Q: What is the target, and where is the site?

A: It is an acyl carrier protein from an unclassified Streptomyces. The site is a largely helical surface with both charged and nonpolar side chains.

Q: The target sequence is: MDTIDPTDSLAVVAAAIAGEVEIATAELDLDCPIRSIPGLESVKLLRAIAEIERVRSVAIPDDFLFEAETARELAGLIEGLPKESS

The starting binder, a nanobody, is: QVQLVESGGGLVQPGGRLRLSCAASGFTSGSIVIQWYRQSPGTERELVAAIDVRKGITDYGDSVKGRFTISRDNAKTTVYLEMNSLKPEDTATYYCSAFLDGRDYWGRGTQVTVSS

Co-folded model of the target and the binder:
């Protein structure tokens, strides 16, 4: 659990989403639509985004959730964000 | 330490209004999600509303959409749940919860009873 590299956007995104739907991170399909992930209700997505923002030290624009279809795509968008001062 | 104190519960007539408050302390601004859950005896907890405190983005349970509004004051110490058009089915203990640093924190709850 504590071996996730906080600078690896894909690992951080995957762990945050998998944690909310209570599956192992390795079981999460990174390439299916986020909105089709079983159990990922909108409040759980809010929580996952907050966790990603904390770990990556970024502010995720709301429209990224519309631009990215998959967890992999979301991670790619996040990688381009500037870090916030911590 | 994070502390959450709910208030504002009580007895109200059907169609009435109440405002619940969740006074939060021991956190700073950042990526925190404040949630209201409710639970009636014999049922599981049900999400009522949530707010991402920094972004102001909100979410609501289907049964309260259009009747309840979650908000925060700009001092960032209190989150509110405005409850309008209350129904007997809204009778429950309402809990404030905070998701911060990957952890959930819970208040003790406040009772809302909607009855004639």
């Amino acid at each position: 659990m504590d071996t996730i590299d906080p600078t690896d956007s894909l690992a951080v995104v995957a762990a945050a989403i998998a944690g909310e739907v209570e599956i192992a991170t390795a079981e999460l399909d990174l390439d299916c639509p986020i909105r089709s992930i079983p159990g990922l209700e909108s409040v759980k997505l809010l929580r996952a985004i907050a966790e990603i923002e904390r770990v990556r030290s970024v502010a995720i624009p709301d429209d990224f959730l519309f631009e990215a279809e998959t967890a992999r795509e979301l991670a790619g968008l996040i990688e381009g964000l500037p870090k916030e001062s911590s | 330490q994070v502390q959450l104190v709910e208030s504002g519960g009580g007895l109200v007539q059907p169609g009435g209004r109440l405002r619940l408050s969740c006074a939060a302390s021991g956190f700073t601004s950042g990526s925190i999600v404040i949630q209201w859950y409710r639970q009636s005896p014999g049922t599981e907890r049900e999400l009522v509303a949530a707010i991402d405190v920094r972004k102001g983005i909100t979410d609501y349970g289907d049964s309260v959409k259009g009747r309840f509004t979650i908000s925060r004051d700009n001092a960032k110490t209190t989150v509110y749940l405005e409850m309008n058009s209350l129904k007997p089915e809204d009778t429950a203990t309402y809990y404030c919860s905070a998701f911060l640093d990957g952890r959930d924190y819970w208040g003790r709850g406040t009772q809302v009873t909607v009855s004639s």

How should I read the results?

A: All structures and binding effects here are computed, not measured. Numbering runs sequentially along each chain, not by an antibody scheme, and mutations are always in the binder.

Q: Take p.Arg54Asn + p.Asp59Thr + p.Phe99Asp. In CDR2, Arg54 forms salt bridges with target Glu53 and Glu84, and Asp59 hydrogen-bonds to target Ser42 and Val43. CDR3's Phe99 rests on target Arg47. Does this improve binding, or is it a liability?

A: It's a predicted liability. Asn54 has no stable partner, Thr59 meets target Ser42, Val43 and Leu46, and Asp99 pairs with target Arg47 but nears the like-charged Glu20. The lost bridges may matter, though no mutation is isolated.

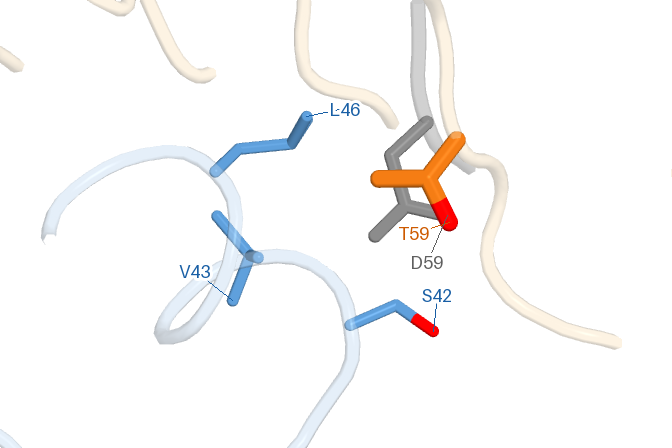
The p.Asp59Thr site, old side chain gray and new orange, with target Ser42, Val43 and Leu46 in blue. The close-ups each come from a single predicted structure, whose polar contacts are dashed; some don't hold up in repeat predictions, and the text doesn't count them.

Q: Suppose p.Arg54Val + p.Phe99Gln + p.Asp101Tyr were present, also replacing a CDR3 aspartate that lies against target Arg54. Would the binder be poorer?

A: Yes, far poorer by prediction. No reliable pose emerges, so contacts cannot explain it.

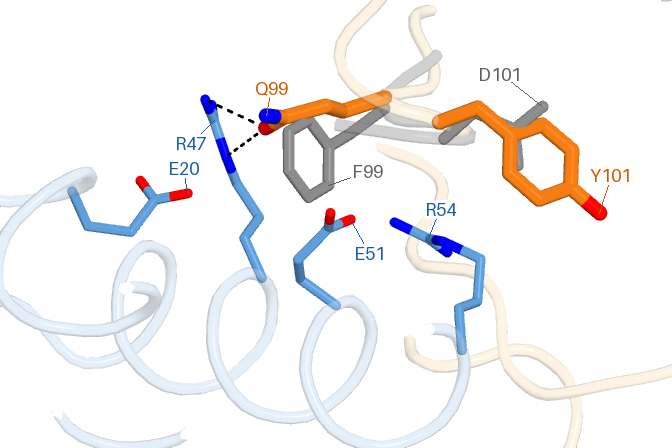
Mutations p.Phe99Gln + p.Asp101Tyr with target Glu20, Arg47, Glu51 and Arg54.

Q: I'm thinking about p.Gly102Arg in CDR3, where the backbone hydrogen-bonds to target Glu51. Worth it?

A: Not for binding; little change is expected. Arg102 keeps that bond and reaches target Ala15, apparently adding little. The starting sequence remains the working design.

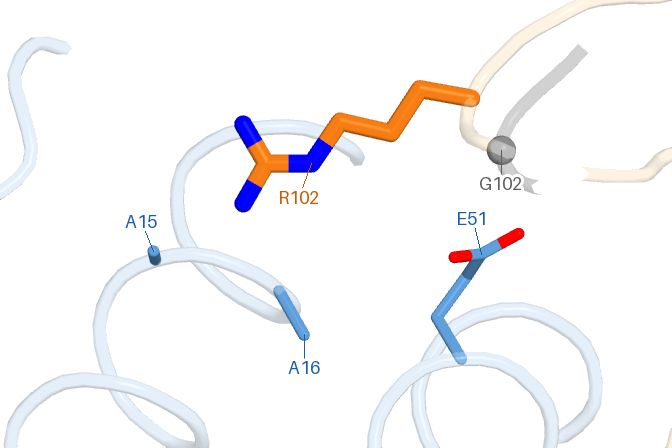
Mutation p.Gly102Arg with target Ala15, Ala16 and Glu51.

Q: CDR2's Lys55 bridges to target Glu53 and Asp62 and hydrogen-bonds to the target's Ile60 backbone. After p.Lys55Arg, does the binder attach better?

A: Yes, it is predicted to, and this becomes the working design. Arg55 keeps the Glu53 and Ile60 links and lies against Asp62. Its broad guanidinium group may settle the loop, as binder Arg54 now touches target Ala59 and binder Asp52 no longer sits close to target Glu53.

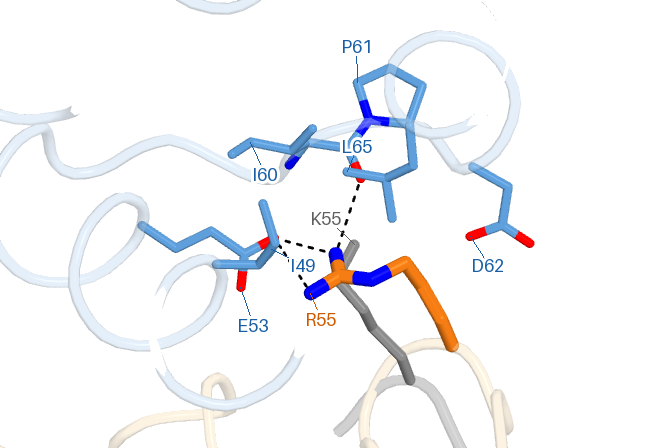
Mutation p.Lys55Arg with target Ile49, Glu53, Ile60, Asp62 and Leu65.

Q: Does p.Gly102Ile, at the glycine bonded to target Glu51, help or hurt?

A: It hurts badly in the prediction. Ile102 touches Glu51 but loses the backbone bond, which may matter in this version of the binder.

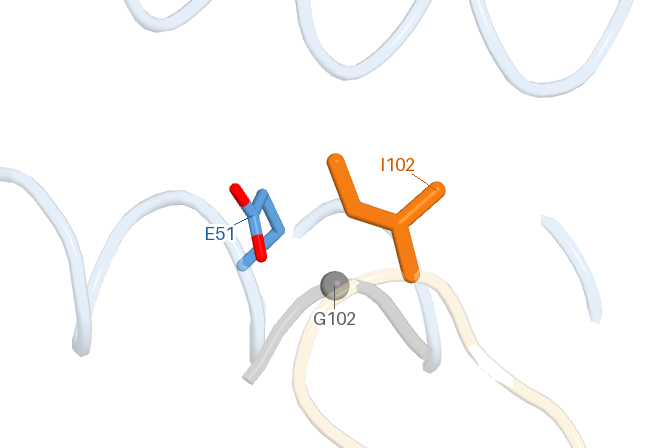
Mutation p.Gly102Ile with target Glu51.

Q: CDR1's Ser31 touches target Ala50 and hydrogen-bonds to target Glu53. Would p.Ser31Arg make a poorer binder?

A: Yes, a much poorer one is predicted. Arg31 contacts target Glu53 and Arg54 and bridges to target Glu84, while binder Arg54 loses its Glu53 bridge. The two binder arginines probably compete.

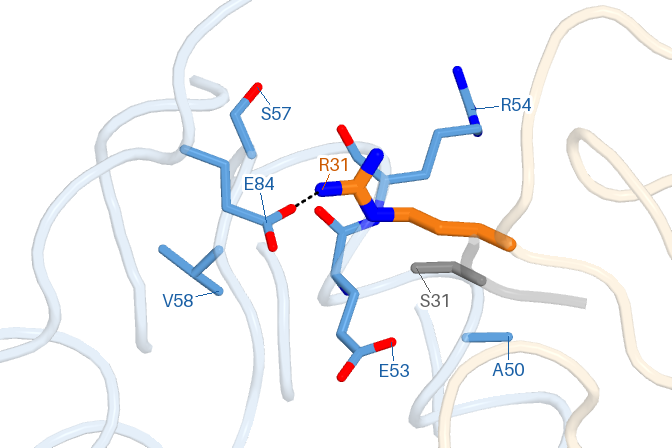
Mutation p.Ser31Arg with target Ala50, Glu53, Arg54 and Glu84.

Q: Is p.Asp101Ser worth it, at the aspartate lying against target Arg54?

A: Probably not; binding is predicted to fall sharply. Ser101 only grazes target Glu51 and Arg54, suggesting that a longer, acidic side chain suits that arginine better.

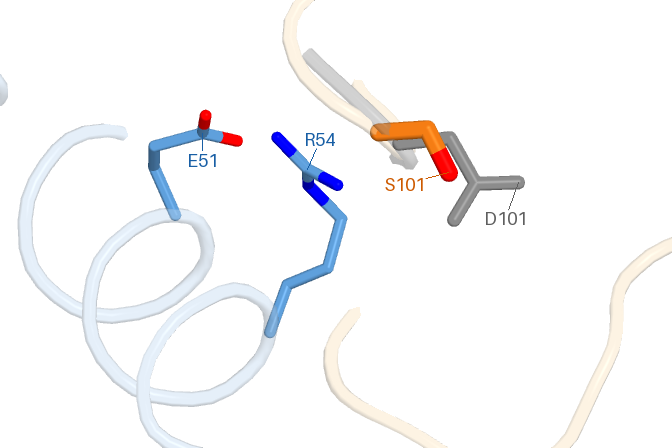
Mutation p.Asp101Ser with target Glu51 and Arg54.

Q: Binder Arg54 bridges to target Glu53 and Glu84 and touches target Ala59. Is attachment better after p.Arg54Ile?

A: No, it is modelled as far weaker, with no dependable pose. Isoleucine cannot form either salt bridge, which is the likely cause.

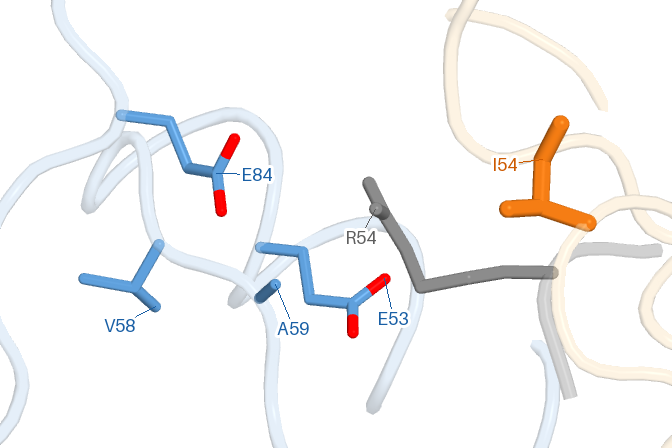
Mutation p.Arg54Ile with target Glu53, Val58, Ala59 and Glu84.

Q: CDR1's Val33 nestles against target Leu46 and Arg47. Is p.Val33Trp an improvement or a liability?

A: A large predicted liability. The mutant cannot be placed with confidence; tryptophan is plausibly too bulky for this space.

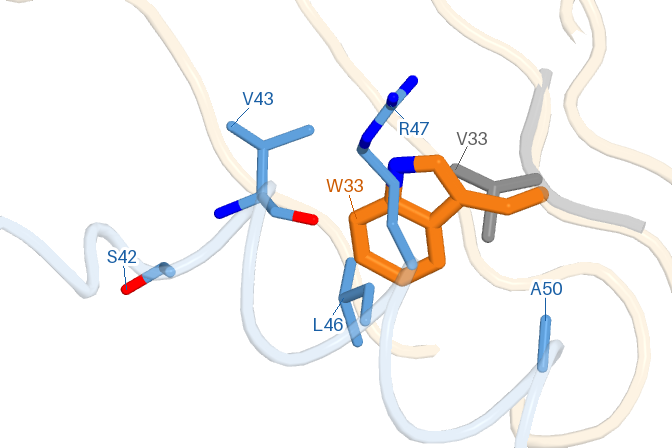
Mutation p.Val33Trp laid onto the earlier design's pose, with target Ser42, Val43, Leu46, Arg47 and Ala50.

Q: Suppose p.Gly30Ile replaced a CDR1 glycine that has no lasting target contact. Would the binder be poorer?

A: No, it is predicted to be better, and the mutation joins the working design. Ile30 makes no lasting contact either, so the interface doesn't explain the gain. It might restrict the loop's flexibility.

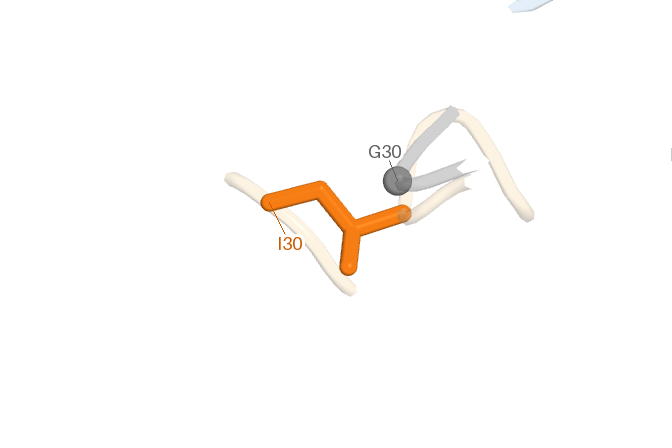
Mutation p.Gly30Ile, with no target residue near enough to draw.

Q: Consider p.Asp52Leu + p.Arg55His + p.Leu100Phe. CDR2's Asp52 touches target Leu46, Arg55 engages target Glu53, Ile60 and Asp62, and CDR3's Leu100 has no stable partner. Worth it?

A: Probably, yes. A gain is predicted, and all three carry forward. Leu52 fits against target Leu46, Ile49 and Ala50, a nonpolar patch that should suit it better than a charge. His55 hydrogen-bonds to target Glu53 and Asp62 and touches target Leu65, while Phe100 finds no steady partner. Binder Asp101 also gains a bridge to target Arg54. This mutant alone cannot divide the credit.

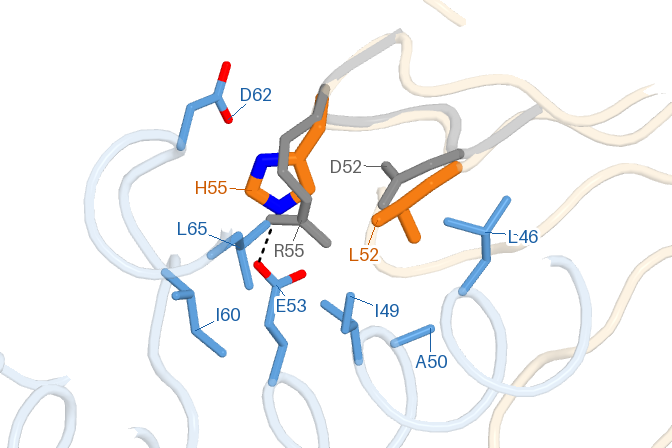
Mutations p.Asp52Leu + p.Arg55His with target Leu46, Ile49, Ala50, Glu53, Asp62 and Leu65.

Q: Binder Val33 and Leu52 share target Leu46, and binder Asp59 bonds to the target's Val43 backbone. Does p.Val33Met + p.Leu52Phe + p.Asp59Met improve attachment?

A: No, computed attachment is much weaker. Met33 and Phe52 reach nothing new, Met59 trades the hydrogen bond for packing, and His55 loses target Leu65. Crowding or the lost bond could be responsible.

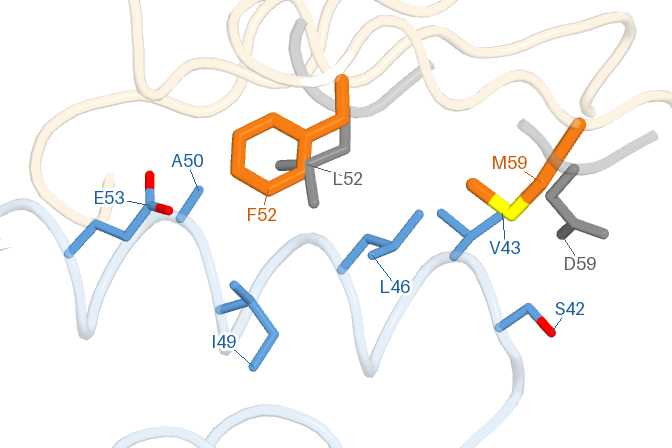
Mutations p.Leu52Phe + p.Asp59Met with target Ser42, Val43, Leu46, Ile49 and Ala50.

Q: Does p.Ser31Tyr, at the serine bonded to target Glu53, improve binding or impair it?

A: It impairs predicted binding. Tyr31 leans on target Glu53 and Arg54 and bonds to target Glu84, but binder Arg54 again loses its Glu53 bridge, probably the greater cost.

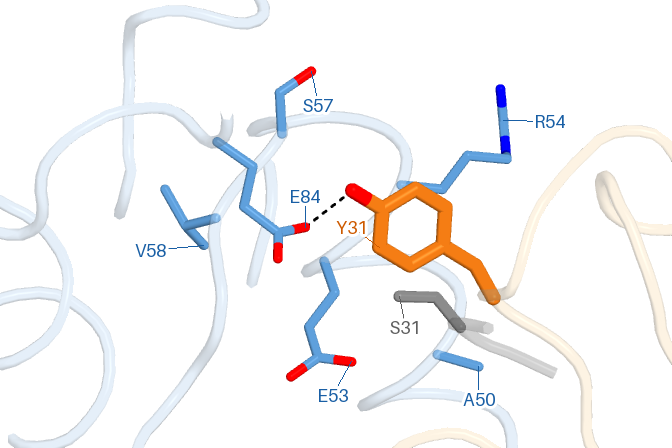
Mutation p.Ser31Tyr with target Glu53, Arg54 and Glu84.

Q: Suppose p.Ser31Asn + p.Gln35Glu + p.Asp59His replaced residues that hydrogen-bond to target Glu53, Arg47 and Val43, respectively. A poorer binder?

A: No, it is modelled as about equal, and is not kept. CDR1's Glu35 bridges to target Arg47, Asn31 touches target Glu53 and Arg54, and His59 touches target Ser42. The bridge may offset the lost hydrogen bonds.

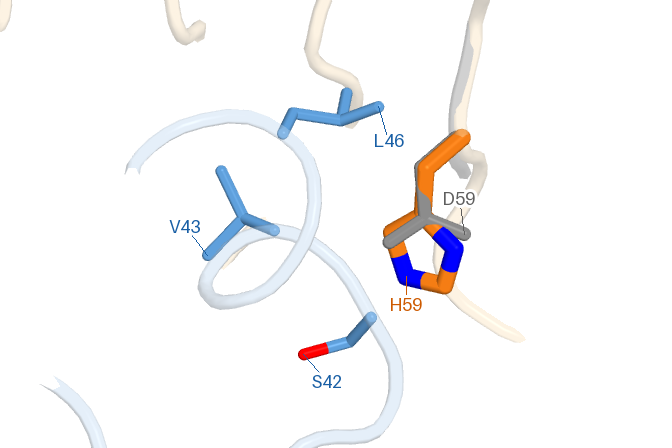
Mutation p.Asp59His with target Ser42, Val43 and Leu46.

Q: I'm thinking about p.Phe99Gln, replacing the ring on target Arg47. Worth it?

A: Not for binding; no real change is expected, so Phe99 stays. Gln99 still touches Arg47. Several CDR3 contacts vanish while binder Ser31 gains others, perhaps an even trade.

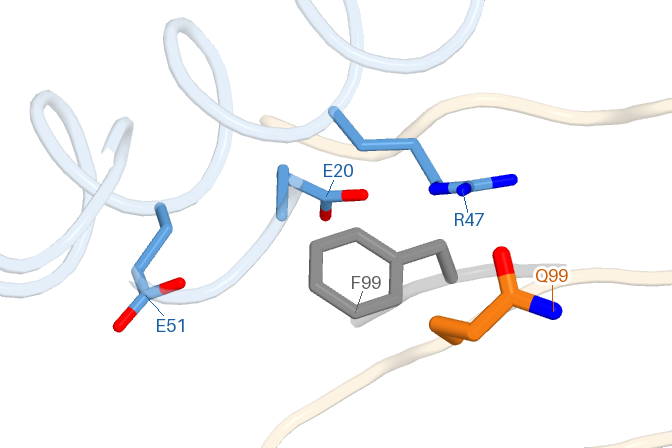
Mutation p.Phe99Gln with target Glu20, Arg47 and Glu51.

Q: Binder Ser31 and Arg54 both hold target Glu53, and CDR3's Asp104 bridges to target Arg47. Is attachment better after p.Ser31Ala + p.Arg54His + p.Asp104Arg?

A: No, it is predicted to be far worse. Without a trustworthy pose, lost charge pairs and repulsion from Arg47 are only plausible causes.

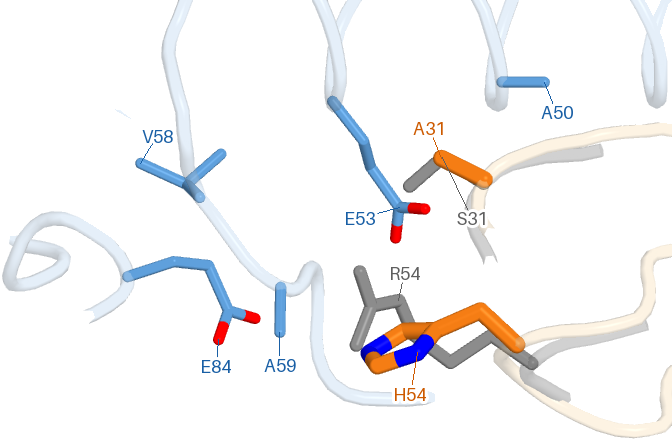
Mutations p.Ser31Ala + p.Arg54His with target Ala50, Glu53, Ala59 and Glu84.

Q: In the current working design, Gly102 still bonds to target Glu51. Does p.Gly102Ile help or hurt here?

A: Neither; it is predicted to be neutral and is not adopted. Ile102 again swaps the bond for packing, binder Phe100 meets target Arg54, and binder Asp101 nears the like-charged Glu51. The Phe100 contact may cushion a previously costly mutation.

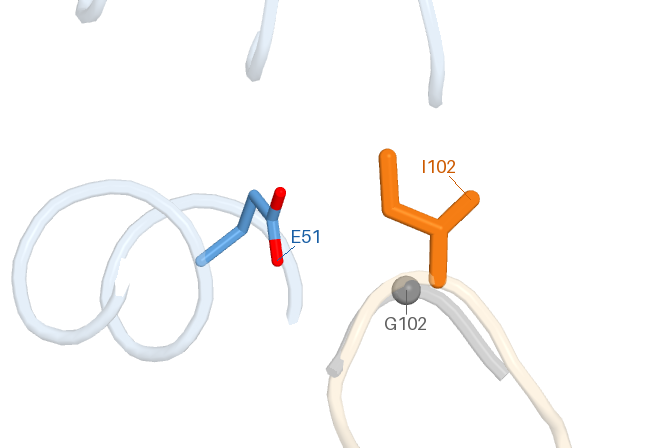
Mutation p.Gly102Ile beside target Glu51.

Q: Binder His55 engages target Glu53, Asp62 and Leu65. Would p.His55Lys make a poorer binder?

A: Yes, far poorer by computation. Lys55 bridges to both acids and bonds to the target's Ile60 backbone, but misses Leu65. Shape and packing seem to count for more here than charge.

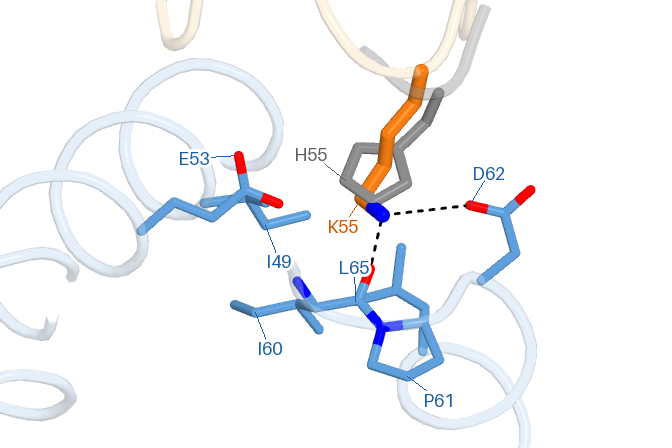
Mutation p.His55Lys with target Glu53, Ile60, Asp62 and Leu65.

Q: Is p.Phe99Glu worth it, at the ring resting on target Arg47?

A: Not for binding, which is expected to stay level. Glu99 bridges to target Arg54 but approaches target Glu20 and Glu51. Other CDR3 contacts again give way to contacts from binder Ser31, so the effects may cancel.

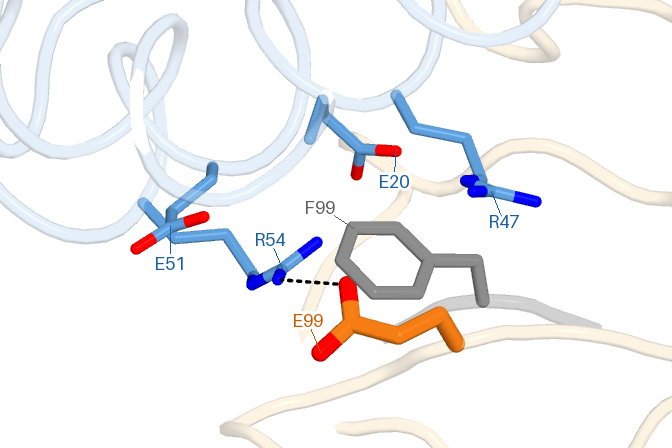
Mutation p.Phe99Glu with target Glu20, Arg47, Glu51 and Arg54.

Q: Which design is best overall?

A: The one with p.Gly30Ile + p.Asp52Leu + p.Lys55His + p.Leu100Phe. It is predicted to bind far better than the start, with a confidently modelled interface.

Its sequence is: QVQLVESGGGLVQPGGRLRLSCAASGFTSISIVIQWYRQSPGTERELVAAILVRHGITDYGDSVKGRFTISRDNAKTTVYLEMNSLKPEDTATYYCSAFFDGRDYWGRGTQVTVSS

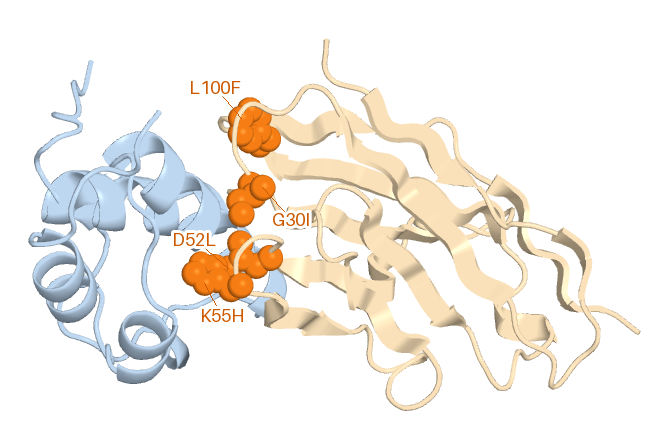
The final complex, target pale blue and binder pale orange, with side chains that differ from the start as orange spheres.

Q: What does this target want from a binder?

A: The predictions favor a CDR2 with arginine at 54 for target Glu53 and Glu84, histidine at 55 for target Glu53, Asp62 and Leu65, and probably leucine at 52 for the nonpolar patch around target Leu46. They also favor isoleucine over glycine at 30, compact residues at 31 and 33, and aspartate at 101 facing target Arg54. Binder Gln35 and Asp104 supply polar partners for target Arg47, while position 99 is tolerant and 102 depends on context.

They disfavor removing binder Arg54, disturbing it with a large residue at 31, returning to lysine at 55, or adding much bulk around target Leu46.